Substitutions in a nanobody directed at a Bacillus transglycosylase

The target is a transglycosylase SLT domain-containing protein from Bacillus: MMKKALQYIFILPTLFTLSYVIFTNYEKQKEIKNNKQVISEVAKRYGIPDWIPLSIADHETKFNRKAIGDNGTSFGLFQLHRGGLAPAQLSEESLMDSQINATIAISNMVKSYERGVKKGLADWDLLKYIANTSGWPGNLGGEWTDNNTKYNTGLEQSYQLYK

The starting binder is a nanobody, numbered sequentially rather than by an antibody scheme: QLQLVESGGGLVQAGGSMRLSCAASGTIFASIMGWHRQAPGKQRELVARILFDYKDYDDSVKGRFTISRDNTKNTVYLQMNSLKVEDTAVYYCAALVYLLGGDIDGPPDYWGQGTQVTVSS

The two are predicted to dock like this:
């Protein structure tokens, strides 16, 4: 009698916990899928192959539009930084909107993409160039060095997934 | 190549109202859209601009002019109320598409051809 009641006490809370975990994981995967679709649509609009921003967003946030980094100064899918690509005039809520965040990030990749292609860069070399030059003032096409080994190693893993 | 086409200008009496429209040939969603004006013999000046939920107005038009956008129509509007003779100018729609370094004060990338607004006393 006591063991039966104790089993129900543990089984019922465990079933609710499992159902909660399954539901929240489903909602997370649904949001990730939607964010990837937004990125692909924006990339097409700007004439950039979508594997490029998909690789960058995977590396930056795993497509978490609510990500906040750099001690509260970087926001959303592409970690738009206050003092960089994140306009000071936009709210955190606006910066975490997938459409707004992706549009600002990807529009700023266009010049780096065009210059990288003109330099004859392709594949991984092109992605490295774009990722390392798309947040700078001054044309984004200046000379750069391949010296951020930790960032580039992580980005290369994302590149292999989305190439 | 984004094309911008203004409409809605014309002649209006002082104290009147007028609405300008700017139709874009492509998406303006993440662009800074703006209205500039140029009176005879003067430099072209910013009147109003909009970026998402951010709006900015020249002091001479605050409280009288309202900028808005319809992203589904890729159209920007300038509602001009309580018009003054000093508002007489060619009004230009402009777009800053590439927010290099998050800088919203850069020169526009694209311009319309302008629409005349004449305010008579």
């Amino acid at each position: 009698m006591m063991k039966k009641a104790l089993q129900y006490i543990f089984i019922l809370p465990t079933l609710f916990t499992l159902s909660y975990v399954i539901f929240t994981n489903y909602e997370k995967q649904k949001e990730i899928k939607n964010n990837k679709q937004v990125i692909s649509e924006v990339a097409k609009r700007y004439g950039i192959p979508d594997w490029i921003p998909l690789s960058i967003a995977d590396h930056e946030t795993k497509f978490n539009r609510k990500a906040i980094g750099d001690n509260g100064t970087s926001f959303g899918l592409f970690q738009l930084h206050r003092g960089g690509l994140a306009p000071a005039q936009l709210s955190e809520e606006s910066l975490m909107d997938s459409q707004i965040n992706a549009t600002i990030a990807i529009s700023n990749m266009v010049k780096s993409y065009e210059r990288g292609v003109k330099k004859g860069l392709a594949d991984w070399d092109l992605l490295k160039y774009i990722a390392n030059t798309s947040g700078w003032p001054g044309n984004l096409g200046g000379e750069w060095t391949d010296n951020n080994t930790k960032y580039n190693t992580g980005l290369e893993q994302s590149y292999q997934l989305y190439k | 190549q984004l094309q911008l086409v203004e409409s809605g200008g014309g002649l209006v009496q002082a104290g009147g109202s007028m609405r300008l429209s700017c139709a874009a040939s492509g998406t303006i969603f993440a662009s800074i859209m703006g209205w500039h004006r140029q009176a005879p013999g003067k430099q072209r000046e910013l009147v109003a601009r909009i970026l998402f939920d951010y709006k900015d107005y020249d002091d001479s038009v605050k409280g009288r002019f309202t900028i808005s956008r319809d992203n589904t129509k890729n159209t920007v509007y300038l509602q001009m109320n309580s018009l003054k003779v000093e508002d007489t100018a060619v009004y230009y729609c402009a777009a800053l598409v590439y927010l290099l370094g998050g800088d919203i004060d850069g020169p526009p990338d694209y311009w319309g051809q302008g629409t005349q607004v004449t305010v008579s006393s």

Structures and outcomes alike come from computation, and none is measured in an assay.

The first step, D53Q in the binder's CDR2, is predicted to be deleterious. Asp53 lightly brushes target Ser91 and Ser94, and its short carboxylate side chain may suit these hydroxyls better than a longer, neutral amide. The variant cannot be placed reliably on the target, so this explanation is tentative. The starting design remains the template.

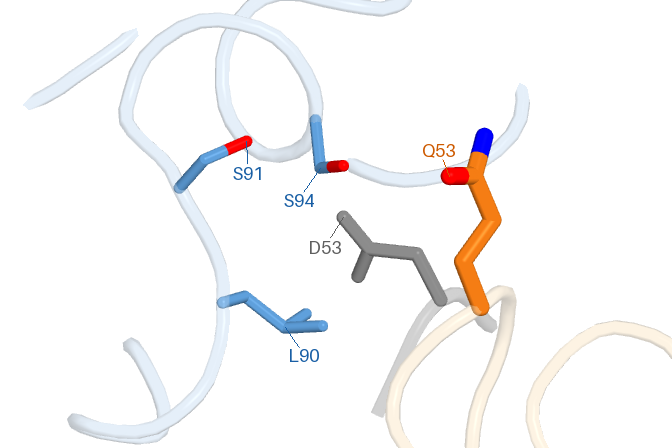
D53Q overlaid on the earlier pose near target Leu90, Ser91 and Ser94, with the old side chain gray, the new one orange and target residues blue. Dashes in these pictures mark polar contacts in a single prediction; the text goes by what most predictions agree on, which may be fewer bonds.

With Y54R, predicted affinity falls. The binder's Tyr54 rests against target Gln89, and a flexible, charged arginine may be a poor replacement for its flat ring. The variant's pose is again too uncertain to reveal new contacts, and the tyrosine stays.

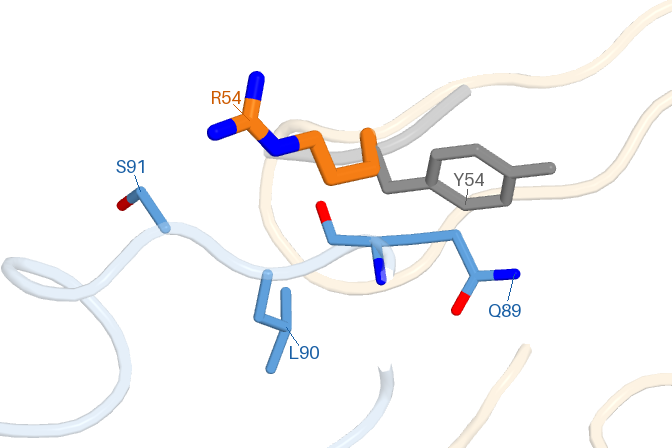
Y54R overlaid on the earlier pose, beside target Gln89, Leu90 and Ser91.

The CDR3 substitution Y98A is computed to be favorable. Tyr98 lies against target Ser107 and Val110, whereas alanine makes no consistent contact here. Elsewhere, however, binder Phe29 gains packing with target Thr103, and binder Leu100 with target Asn108. Removing the bulky ring may let the loops settle more closely on this helix. The Y98A variant becomes the template.

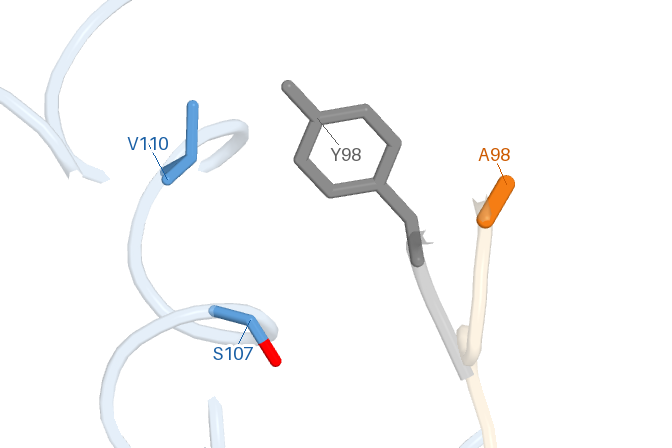
Y98A with target Ser107 and Val110.

The predicted effect of F52M in CDR2 is negative. Phe52 sits on a hydrophobic patch formed by target Leu90, Ile100 and Ile104. Methionine keeps only Ile100 of that group and meets the polar Ser94, suggesting that a thin chain covers the patch less well than a ring. Binder Phe29 and Ala30 pick up target Asp97 and Ile100, respectively, but the contacts gained with Y98A disappear. Phe52 is retained.

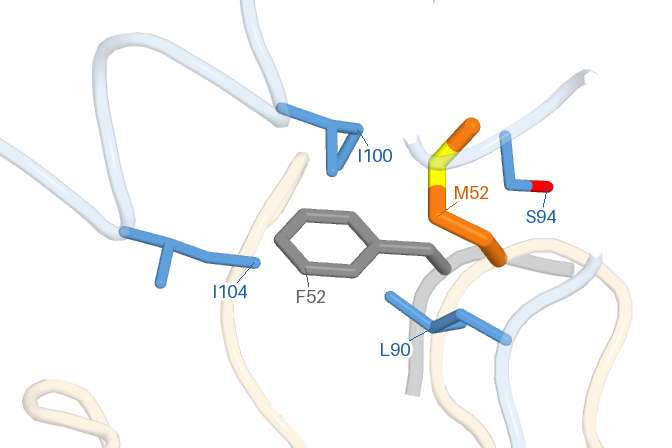
F52M among target Leu90, Ser94, Ile100 and Ile104.

In CDR3, L100S is predicted to be neutral. The binder's Leu100 leans on target Asn108 and Leu140, which the small, polar serine only grazes. The leucine's packing therefore seems to contribute little in this setting, and the template is unchanged.

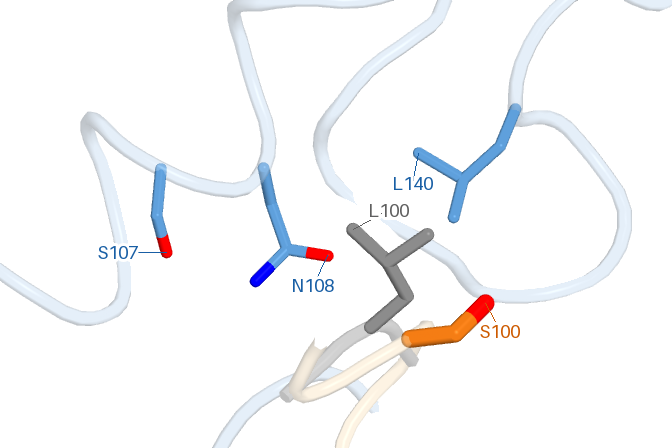
L100S near target Ser107, Asn108 and Leu140.

The next step, Y54N/G102Y, is computed to be unfavorable. In the template, Tyr54 contacts target Gln89, while Gly102 of CDR3 skims target Gly84, Leu85 and Pro87. The variant adopts a different pose. Its Asn54 meets target Phe23, and its Tyr102 lies against target Asn25 and Gln29, hydrogen bonding to the backbone of Ile22 and Tyr26 and, through its own backbone, to Gln29. Either the lost ring or the added bulk could disfavor the original site, and neither substitution is kept.

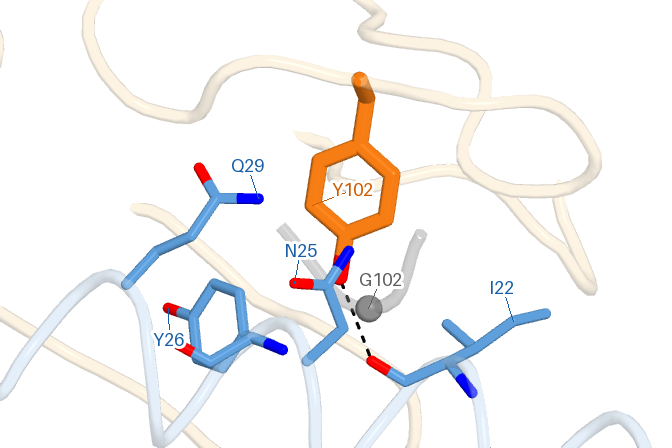
G102Y with target Ile22, Asn25, Tyr26 and Gln29, the old binder overlaid on the new pose.

Predicted affinity rises with L99I in CDR3. Both residues form a backbone hydrogen bond to target Asn108, but isoleucine also makes side-chain contact with target Ile104. Since the two are equal in size, the benefit probably comes from shape, with branching nearer the backbone fitting the hydrophobic patch better. L99I joins Y98A in the template.

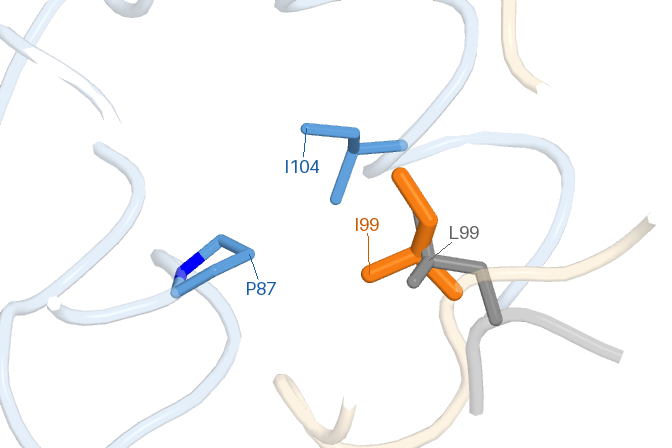
L99I beside target Pro87 and Ile104.

The CDR1 variant F29L is predicted to bind worse. Phe29 contacts target Gln99 and Ile100, whereas leucine lies against target Arg45 and Thr103. Binder Thr27, Phe52 and Gly102 gain contacts with target Tyr46, Thr103 and Gly84, respectively. However, binder Ile99 leaves target Ile104, and the backbones of binder Ile99 and Gly101 lose their hydrogen bonds to target Asn108. The ring may thus help position the binder well beyond its own loop, and it is retained.

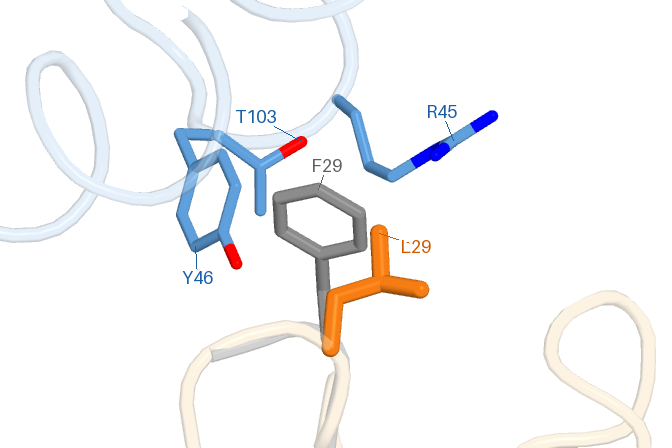
F29L with target Arg45, Tyr46 and Thr103, the old binder overlaid on the new pose.

L100V is predicted to be strongly deleterious. Valine gives up the leucine's packing against target Asn108 and only just reaches Leu140, while binder Gly101 loses its backbone hydrogen bond to Asn108. Serine was tolerated here, albeit before L99I, so lost packing alone is an unlikely cause. Valine's branching close to the main chain may instead distort the loop. The template keeps Leu100.

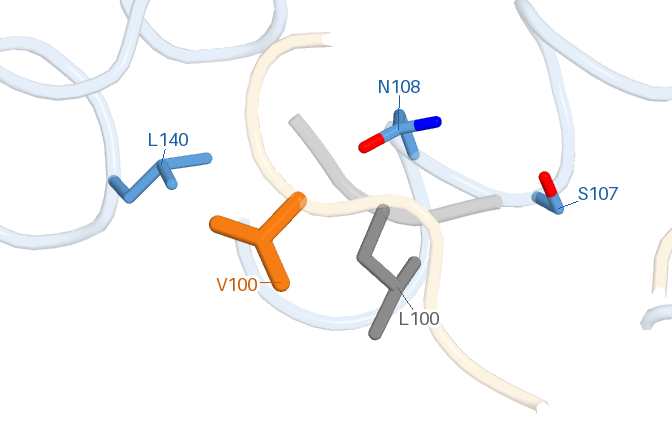
L100V near target Ser107, Asn108 and Leu140.

For I99Y/G102A, the predicted effect is negative and large. Ile99 supplies packing against target Ile104 and a backbone hydrogen bond to Asn108, but tyrosine makes only glancing contact with target Ser107, Asn108, Lys111 and Leu140. Binder Ala102 rests more firmly on target Pro87 than glycine does, yet the pose shifts and binder Leu100 loses its packing with Asn108. Tyrosine may be too large for the site, although the two effects cannot be separated. Both substitutions are dropped.

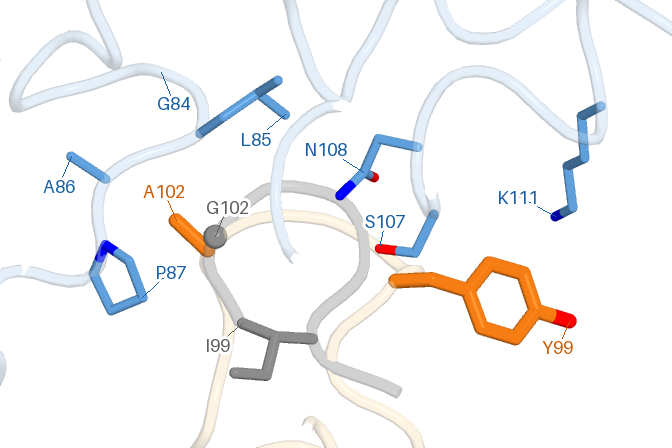
I99Y/G102A with the target loop from Gly84 to Pro87, and target Ser107, Asn108 and Lys111.

Predicted affinity falls sharply with I104N in CDR3. The binder's Ile104 lies across Pro87 and Gln89 of the target loop. Asparagine hydrogen bonds to Gln89 but forfeits that packing, and the pose moves. Binder Leu51, Phe52 and Gly101 find new contacts, while Phe29 parts from target Gln99 and Ile100, and binder Ile99 from target Ile104. Nonpolar coverage of the loop appears to be worth more than the new hydrogen bond, and the isoleucine stays.

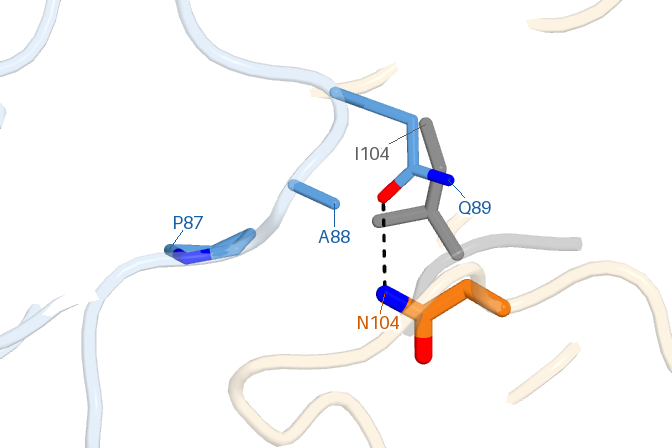
I104N with target Pro87, Ala88 and Gln89, the old binder overlaid on the new pose.

I99M is computed to be highly unfavorable. Methionine preserves both the packing against target Ile104 and the backbone hydrogen bond to Asn108, although the neighboring binder Leu100 no longer rests on Asn108. The contacts do not readily explain so large an effect; possibly the more rigid isoleucine helps hold the loop in shape. The template is unchanged.

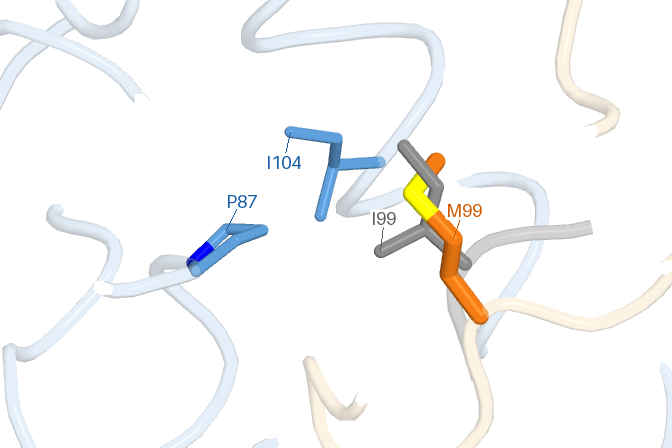
I99M beside target Pro87 and Ile104.

The A30T/I99E variant is predicted to bind much worse. In CDR1, Ala30 sits against target Thr103, whereas threonine merely grazes Tyr46, Thr103 and Ser107. Glutamate loses the isoleucine's contacts with target Ile104 and Asn108 and scarcely reaches Lys111. In the shifted pose, binder Phe52 and Leu100 gain packing, but Phe29 and Leu51 lose theirs. A charge beside the hydrophobic patch is a plausible cause, though A30T may contribute. Neither is carried forward.

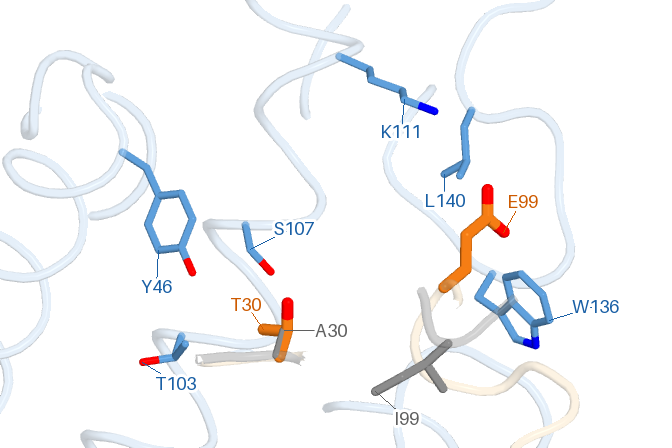
A30T/I99E with target Tyr46, Thr103, Ser107 and Lys111, the old binder overlaid on the new pose.

S31I/L100P is predicted to be beneficial. Ser31 in CDR1 has no stable partner, whereas isoleucine reaches target Thr103 and Ile104. Proline in CDR3 touches target Asn108 more lightly than leucine does. As the pose shifts, binder Phe52 leaves target Leu90, and Phe29 trades target Gln99 and Ile100 for Arg45 and Tyr46, adding a backbone hydrogen bond to Tyr46. New nonpolar packing on the helix and a stiffer CDR3 could each help, but neither substitution is tested alone. Both enter the template.

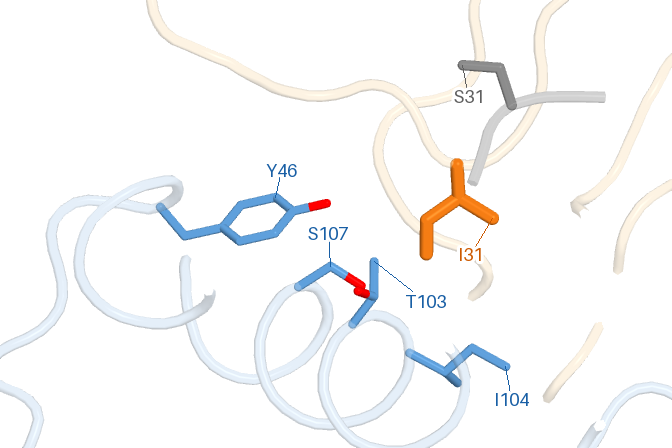
S31I among target Tyr46, Thr103, Ile104 and Ser107.

Y54F leaves predicted affinity essentially unchanged. Phenylalanine rests on target Gln89 as tyrosine does. Together with Y54R, this suggests that the ring matters and its hydroxyl is dispensable. The template keeps Tyr54.

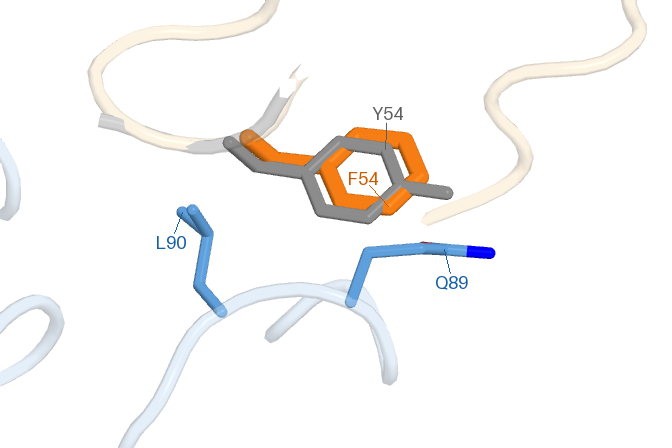
Y54F beside target Gln89 and Leu90.

The best design, S31I/Y98A/L99I/L100P, has a confidently modelled interface and is predicted to bind far better than the starting nanobody: QLQLVESGGGLVQAGGSMRLSCAASGTIFAIIMGWHRQAPGKQRELVARILFDYKDYDDSVKGRFTISRDNTKNTVYLQMNSLKVEDTAVYYCAALVAIPGGDIDGPPDYWGQGTQVTVSS

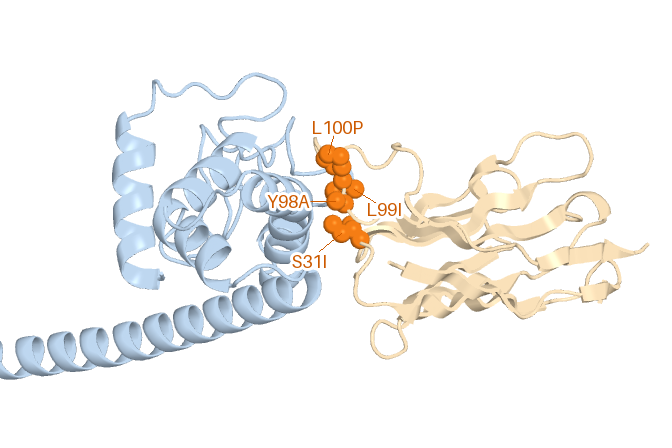
The final complex, with the target pale blue, the binder pale orange and the side chains that differ from the start as orange spheres.

Against this target, the predictions favor well-fitted hydrophobic coverage of the helix face bearing Ile100, Thr103 and Ile104. The binder supplies it with an aromatic ring at position 52 and isoleucines at 99 and 31, the latter tested only alongside Pro100. They also favor aromatic residues at binder position 29, against target Arg45, Tyr46 and Thr103, and at 54, against target Gln89. The target loop takes nonpolar side chains, with binder Ile99 on Pro87, binder Ile104 on Gln89 and binder Leu51 on Leu90. Hydrogen bonds from binder Asp53 to target Ser94, and between the backbones of binder Gly102 and target Gly84, complete the interface.

A small residue is preferred at binder position 98, beside target Ser107, while position 100 seems to need little packing but fares badly as valine. The predictions also disfavor replacing the rings at 29, 52 or 54 with flexible chains, and placing glutamine at 53, methionine at 99 or asparagine at 104. Bulk or charge at 99 and larger residues at 102 look unfavorable too, although that evidence comes only from paired substitutions.